Mutations in a nanobody directed at a nuclear pore complex subunit from Bacteroidia

An isoleucine set in a strand among charged and polar neighbours was the most distinctive residue of the site on this target, a Bacteroidia protein described as a nuclear pore complex subunit (possibly one domain of it). All structures and outcomes below were computed by structure prediction, and none was verified experimentally.

Target sequence: MESLLINETPDTPYVHLDHKKGIFDFNGNSIPENVPMFYEPILNWLESYVKNPNRKTVFNFRMKMISSSSSKIFFDILSIVDRIFEKENCIVRVNWYYNVYDDEIREIGLDYKDSLNAPFEIILTDTE

Starting nanobody sequence: EVQLVESGGGLVQAGGSLRLSCVASGISVDEFGMAWYRQPPGNERDWVATISSENTFYADSVKGRFTVSRDNAKNTLYLQMNSLEPEDTATYYCWDEFDGIWGQGTLVTVSS

The predicted pose of the binder on its target:
Amino acid sequence: MESLLINETPDTPYVHLDHKKGIFDFNGNSIPENVPMFYEPILNWLESYVKNPNRKTVFNFRMKMISSSSSKIFFDILSIVDRIFEKENCIVRVNWYYNVYDDEIREIGLDYKDSLNAPFEIILTDTE
Amino acid sequence: EVQLVESGGGLVQAGGSLRLSCVASGISVDEFGMAWYRQPPGNERDWVATISSENTFYADSVKGRFTVSRDNAKNTLYLQMNSLEPEDTATYYCWDEFDGIWGQGTLVTVSS
Repeated sequence: MESLLINETPDTPYVHLDHKKGIFDFNGNSIPENVPMFYEPILNWLESYVKNPNRKTVFNFRMKMISSSSSKIFFDILSIVDRIFEKENCIVRVNWYYNVYDDEIREIGLDYKDSLNAPFEIILTDTE
Repeated sequence: EVQLVESGGGLVQAGGSLRLSCVASGISVDEFGMAWYRQPPGNERDWVATISSENTFYADSVKGRFTVSRDNAKNTLYLQMNSLEPEDTATYYCWDEFDGIWGQGTLVTVSS
């Protein structure tokens, strides 16, 4: 399967699902007008990936803003992470990055961490 | 076993330049994301720069002055620091996003 690359916009994140390396990056704002439409190709790609994942997979979330509807879709993404975690000889890790002044992003990450079985780390990226 | 060893720190005058190196073993520097963090004296560790899937990301305080890169043949992560200011004084650490492993750090002191 090929990698998926979506360039960021003011309302949608940069998304790079690098199949070759097993590095999945999400960076920026997630406030699209049509959340299901934006995330449909990402979820379809991930559903294909989980059938035969790499030995090592890392998800990196560097989110600045997340709408309520985007938060619901992220639960769907994270359910796929747990399905990868359950496979034998597969290692998966989530890195959830937050800015120290963004309590909302940190709190959302903590909620996701509590709902997930896979390794999930909350990581400070900025001090101002 | 994953190990990261930073080097290249030292004393430099404001306006000067320095290149930090982080030699990795037990992983390839191009396998997963790698980052630079710094800890100013008496303060908490701050994110500086990340390189992931051929993209780079920078803290606002260093954007335009610092460049992160890697040399796969030498299995080494670099941080090129230009236009250094006293506020850049810190111990600089490299960090492996997948394993969560830190290096030992290298001290950078920028004098006025």

Residues were numbered sequentially along each chain, without an antibody numbering scheme. In the starting model, the isoleucine, target Ile23, lay against binder Phe32 of CDR1. CDR2 met target Tyr14, Asp25 and Asn27, CDR3 reached from target Lys56 to Tyr97, and the framework touched target Ile123, Thr125 and Thr127. Each variant was made from and compared with the working design, the best obtained up to that point.

(1) Asn55Asp altered a CDR2 residue that hydrogen-bonded to and rested against target Tyr14. Predicted affinity was lower, and the starting design was kept. The variant could not be placed reliably on the target. Aspartate lacks the amide hydrogen-bond donor, and its charge may have been unwelcome beside an aromatic ring.

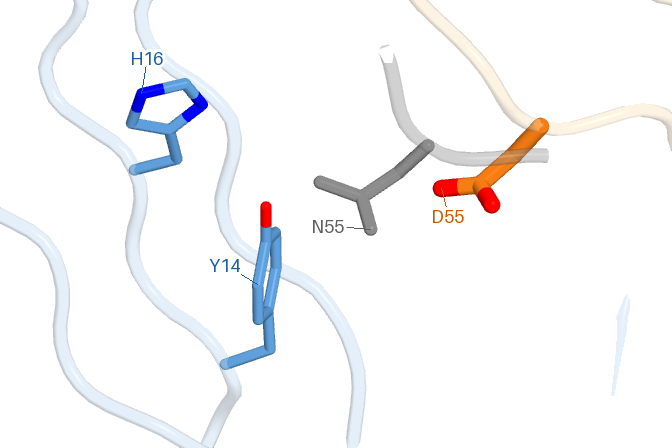
Asn55Asp near target Tyr14 and His16, with the old side chain gray, the new one orange and target residues blue. Here and below, any dashes link polar atoms that lie close in one sampled model; the discussion ignores those that don't recur across predictions.

(2) Trp95Met replaced a CDR3 ring that lay against target Ile123. Predicted binding was improved, and this became the working design. Met95 made no persistent target contact, but binder Trp47 gained packing with target Arg62 and Tyr97 and a backbone hydrogen bond with Leu124. Binder Glu97 lost hydrogen bonds to target Asn60 and Asn95. Removing bulk may have let the framework settle closer.

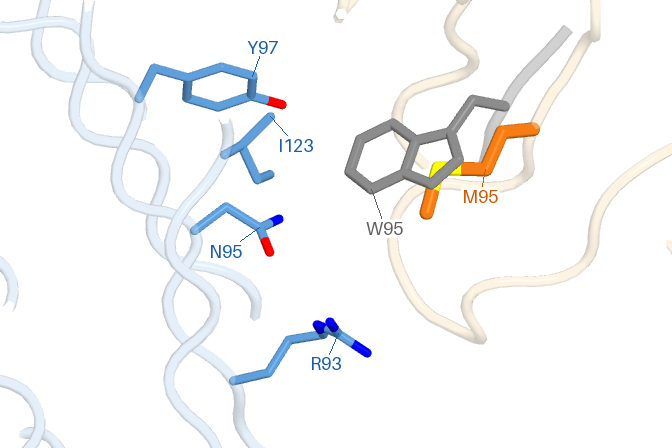
Trp95Met with target Arg93, Asn95, Tyr97 and Ile123.

(3) Phe98Trp enlarged a CDR3 residue that contacted target Lys56, Thr57, Val58, Ile91 and Arg93. Predicted binding was essentially unchanged, so the mutation was not retained. Trp98 kept a backbone hydrogen bond to Arg93 and the same packing, except against that arginine. Elsewhere, binder Asp46 and Asn55 gained hydrogen bonds while binder Glu54 left target His16, and these changes may have balanced out.

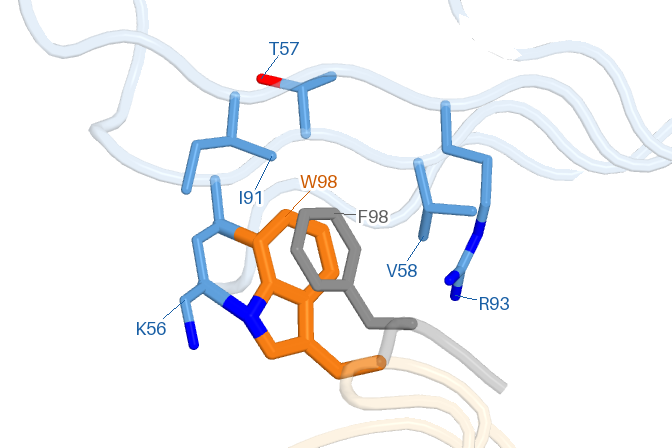
Phe98Trp with target Lys56, Thr57, Val58, Ile91 and Arg93.

(4) Ser53Gly removed a CDR2 side chain at a position hydrogen-bonded to target His16 and Asp18. Computed binding went down sharply, and the variant was dropped. No dependable binding geometry emerged. Glycine probably left this space unfilled and made the loop more flexible.

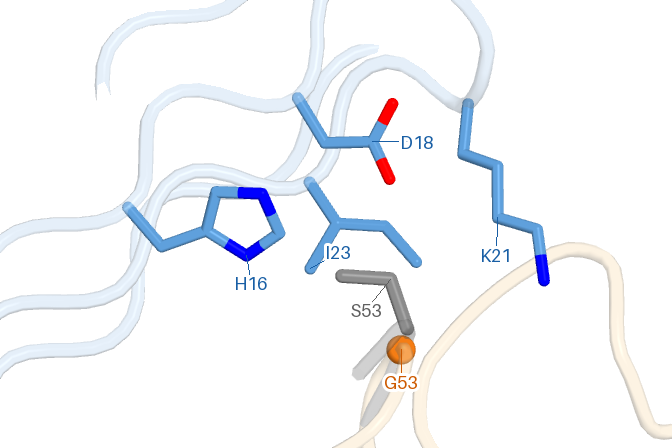
Ser53Gly with target His16, Asp18, Lys21 and Ile23.

(5) Ser52Val changed the adjacent CDR2 serine, which hydrogen-bonded to target Asp25. The mutation was predicted to weaken binding greatly and was discarded. The model of the complex became uncertain, plausibly because a branched hydrocarbon crowded the carboxylate without offering it a hydrogen bond.

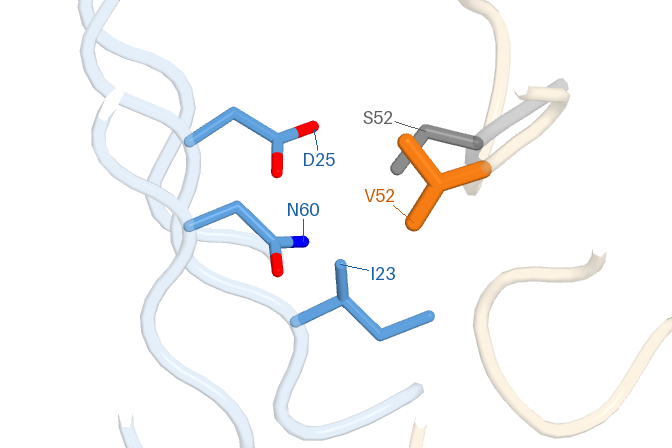
Ser52Val with target Ile23, Asp25 and Asn60.

(6) Glu97Asp shortened a CDR3 side chain that formed a salt bridge with target Arg62 and a hydrogen bond with target Tyr97. The modelled interface improved, and the mutation was carried forward. Asp97 gave up both interactions and made a backbone hydrogen bond to target Asn95. The shorter acid may have let the loop lie better along that strand, although the contacts alone did not explain the gain.

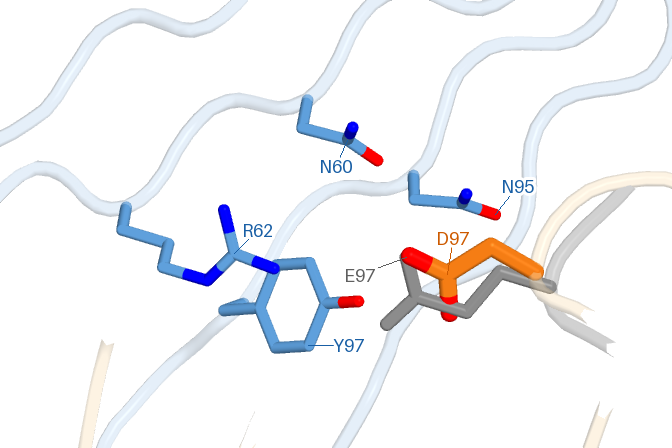
Glu97Asp with target Asn60, Arg62, Asn95 and Tyr97.

(7) Phe98Trp was made again, now alongside binder Asp97, with the phenylalanine lying against target Lys56, Thr57, Ile91 and Arg93. Predicted affinity was much lower, and Phe98 stayed. The variant found no convincing position on the target. Since the same mutation had been neutral before, shortening its neighbour may have changed how the larger ring was presented.

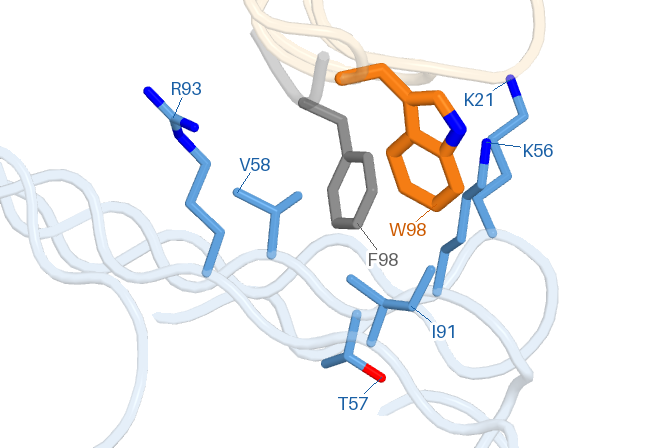
Phe98Trp, laid onto the earlier design's pose, with target Lys21, Lys56, Thr57, Val58, Ile91 and Arg93.

(8) Asp30Arg reversed the charge of a CDR1 residue that made a salt bridge and a backbone hydrogen bond with target Lys21. Predicted binding was strongly reduced, and the working design stood. The placement of the nanobody was unresolved, and repulsion between the arginine and the lysine was a likely cause.

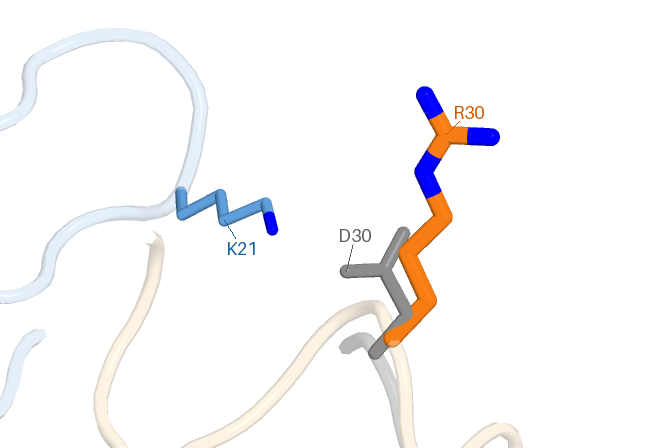
Asp30Arg, laid onto the earlier design's pose, with target Lys21.

(9) Gly100Gln added a side chain at a CDR3 position with no lasting target contact. Computed binding stayed about level, and the mutation was not adopted. Gln100 hydrogen-bonded to and leaned on target Arg93, and binder Ser53 gained contact with target Lys21. Polar contacts like these may do little more than replace those made with water.

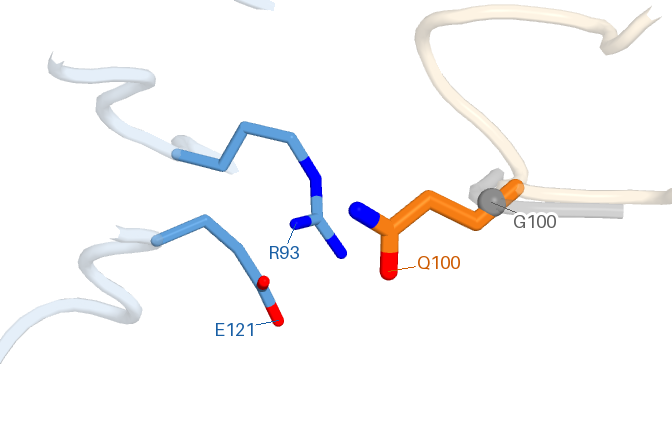
Gly100Gln with target Arg93 and Glu121.

(10) Phe32Pro/Asn55Ala/Phe98Trp/Gly100Gln changed all three CDRs. Binder Phe32 had touched target Lys56, Asn55 had touched Tyr14, Phe98 had met Lys56, Thr57, Ile91 and Arg93, and Gly100 had no stable partner. The combination was predicted to strengthen binding greatly and became the working design. Pro32 lay against target Lys21 and Ile23, while Trp98 covered Ile23, Lys56 and Val58 and made a backbone hydrogen bond to Lys56. Ala55 still touched target Tyr14, and Gln100 rested on target Arg93. Salt bridges formed from binder Asp60 to target Lys64 and from binder Asp97 to target Arg93, while binder Asp30 lost its backbone bond to Lys21. The compact proline may have made room for the tryptophan over Ile23, but no single mutation could be credited.

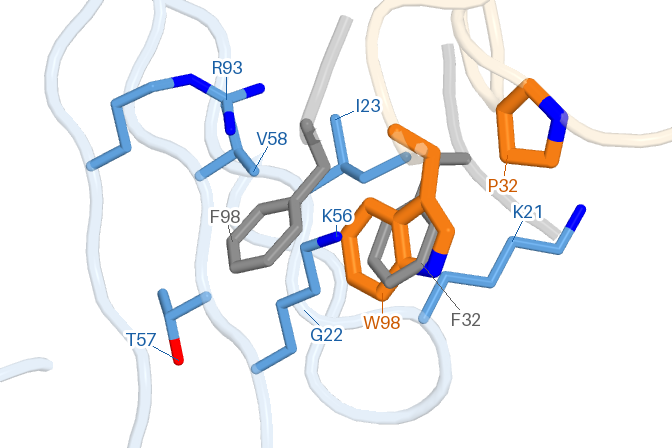
Phe98Trp and Phe32Pro with target Lys21, Gly22, Ile23, Lys56, Thr57, Val58 and Arg93.

(11) Met95Tyr put an aromatic ring at a CDR3 position that had no regular contact with the target. The modelled interface deteriorated severely, so methionine was kept. The complex was too uncertain for contacts to be assigned. Together with the earlier gain on removing tryptophan, this suggested that large rings here disturbed the nanobody's own packing or its approach to the target.

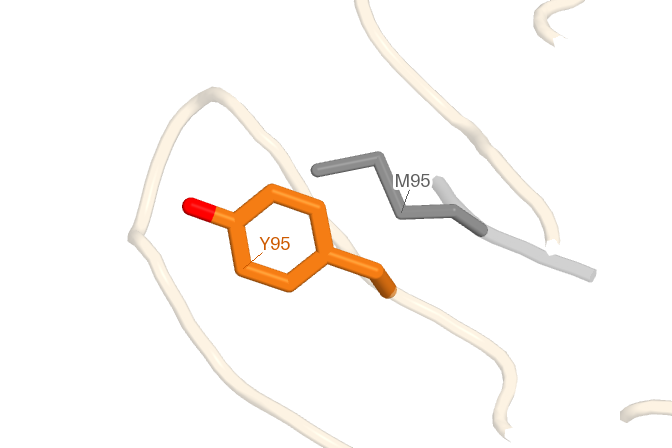
Met95Tyr, with no target residue close enough to be drawn.

(12) Ala59Phe enlarged a CDR2 residue that only grazed target Thr125 and Asp126. Computed binding fell steeply, and the variant was set aside. No trustworthy arrangement was obtained, perhaps because a phenyl ring could not fit beside the target's C-terminal segment.

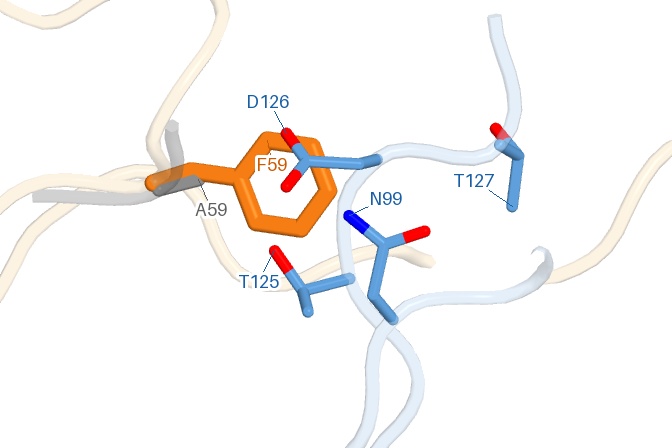
Ala59Phe, laid onto the earlier design's pose, with target Asn99, Thr125, Asp126 and Thr127.

(13) Ser28Asp/Phe57His/Asp97Gln/Trp98Phe spanned the three CDRs. Binder Ser28 had no steady partner, whereas Phe57 lay against target Tyr14, Asp25, Asn27 and Arg62. Binder Asp97 bonded to target Arg93 and Asn95, and Trp98 covered target Ile23, Lys56 and Val58. Predicted affinity was far lower, and none of the mutations was kept. The binding mode was undetermined. Loss of the salt bridge and of aromatic surface could each have contributed.

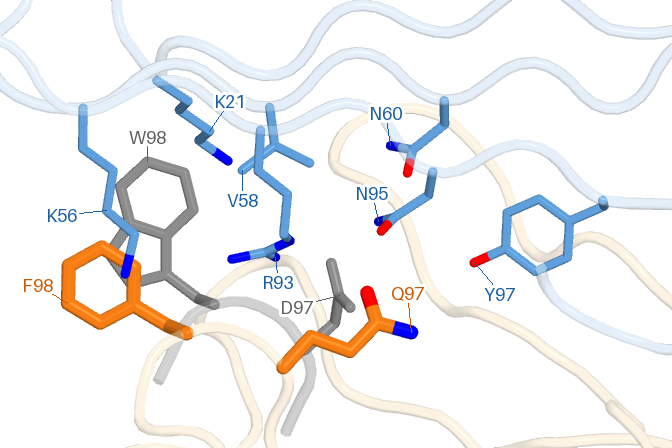
Trp98Phe and Asp97Gln, laid onto the earlier design's pose, with target Lys21, Lys56, Val58, Asn60, Arg93, Asn95 and Tyr97.

(14) Glu54Leu exchanged a CDR2 acid resting on target His16 for a hydrophobic residue. Predicted binding was much reduced, and the glutamate remained. The variant did not dock reliably. A long polar side chain may have suited the histidine and the surrounding solvent better, though packing alone did not account for so large an effect.

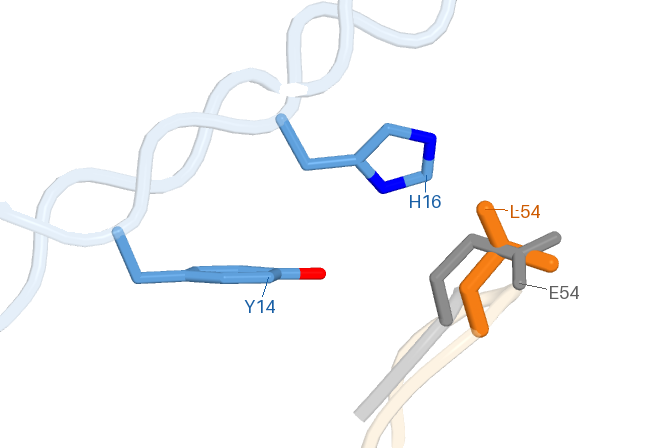
Glu54Leu with target Tyr14 and His16.

(15) Pro32Asp/Ser53Asn/Phe57Asp/Asp97Tyr also spanned the three CDRs. Binder Pro32 had touched target Lys21 and Ile23, and Ser53 had hydrogen-bonded to His16 and Asp18. Binder Phe57 had covered target Tyr14, Asp25, Asn27 and Arg62, and Asp97 had engaged Arg93 and Asn95. The set was predicted to weaken binding substantially and was discarded. No credible complex resulted. New acids beside target Ile23 and Asp25, and removal of the acid facing Arg93, were possible causes that could not be separated.

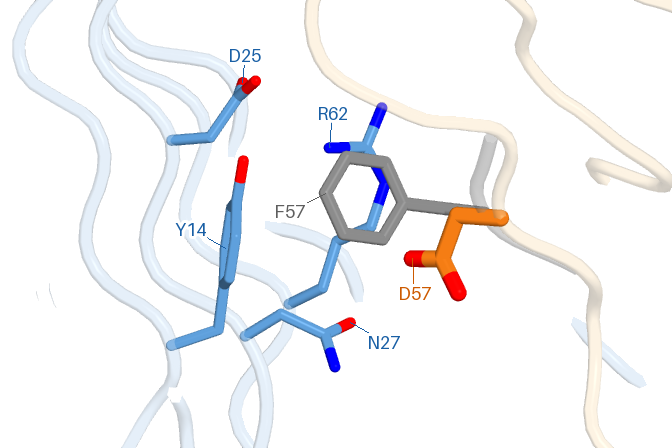
Phe57Asp, laid onto the earlier design's pose, with target Tyr14, Asp25, Asn27 and Arg62.

(16) Pro32Ala/Glu54Asp/Ala55Gln/Trp98Tyr altered both binder residues on target Ile23, Pro32 and Trp98, along with Glu54 on target His16 and Ala55 on target Tyr14. Computed binding went down by a wide margin, leaving the working design as it was. The nanobody's orientation was poorly defined. Smaller side chains may have left Ile23 less well covered, but the CDR2 mutations could equally have been responsible.

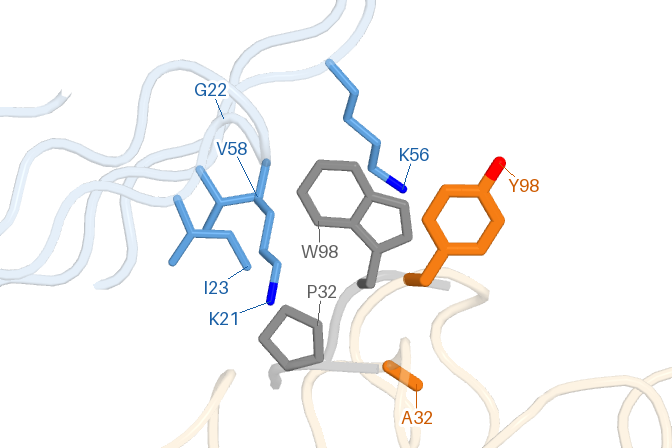
Trp98Tyr and Pro32Ala, laid onto the earlier design's pose, with target Lys21, Gly22, Ile23, Lys56 and Val58.

(17) Ser53Val replaced the CDR2 serine that hydrogen-bonded to target His16 and Asp18. Predicted affinity was higher, and the mutation was retained. Val53 gave up those bonds and nestled against target His16, Lys21 and Ile23, joining binder Pro32 and Trp98 around the isoleucine. Given the result with glycine, filling this space appeared to matter more than supplying a hydroxyl.

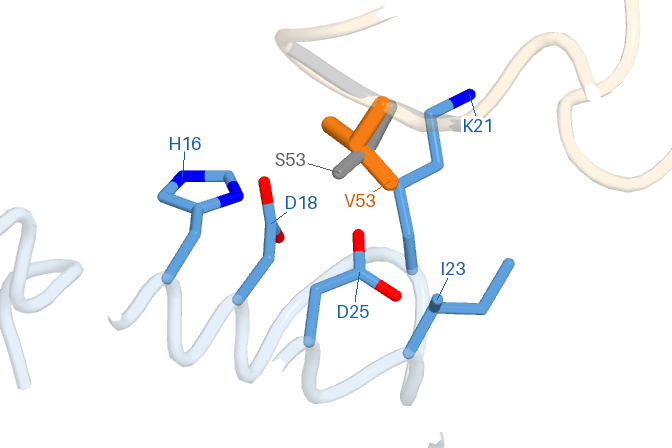
Ser53Val with target His16, Asp18, Lys21, Ile23 and Asp25.

Variant 17 was the best design overall, carrying Phe32Pro/Ser53Val/Asn55Ala/Trp95Met/Glu97Asp/Phe98Trp/Gly100Gln. Its interface was modelled with confidence, and its predicted binding was greatly improved over the start.

Final nanobody sequence: EVQLVESGGGLVQAGGSLRLSCVASGISVDEPGMAWYRQPPGNERDWVATISVEATFYADSVKGRFTVSRDNAKNTLYLQMNSLEPEDTATYYCMDDWDQIWGQGTLVTVSS

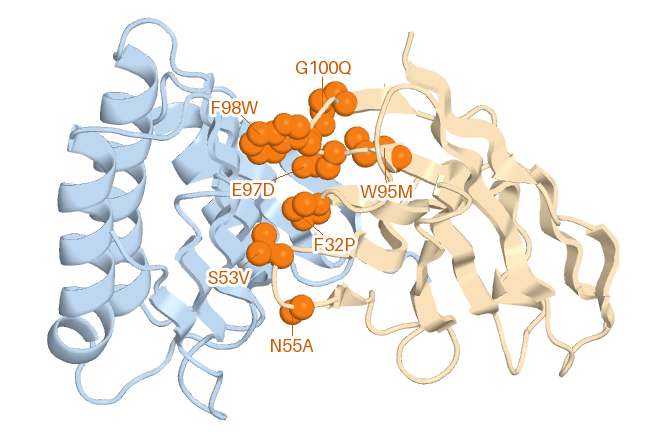
The whole final complex, with the target pale blue, the binder pale orange and the side chains that differ from the start as orange spheres.

The predictions favored nonpolar cover for target Ile23 and its surroundings, supplied by binder Pro32, Val53 and Trp98, although tryptophan was part of a gain only in combination. Around this patch they favored matched polar partners: Ser52 for target Asp25, Glu54 beside target His16, the short acid Asp97 for target Arg93 and Asn95, and acidic CDR1 residues near target Lys21, which formed a salt bridge with binder Glu31 in the final model. Binder Phe57 and Trp47 provided aromatic packing around target Arg62, and framework residues held target Ile123 to Thr127, though none of these binder residues was varied alone.

The predictions disfavored aromatic bulk at binder positions 59 and 95, arginine at 30, aspartate at 55, glycine at 53, and hydrophobic replacement of Ser52 or Glu54. Overall, they favored close nonpolar packing on the isoleucine, with the neighbouring charges paired and no added bulk where space appeared limited.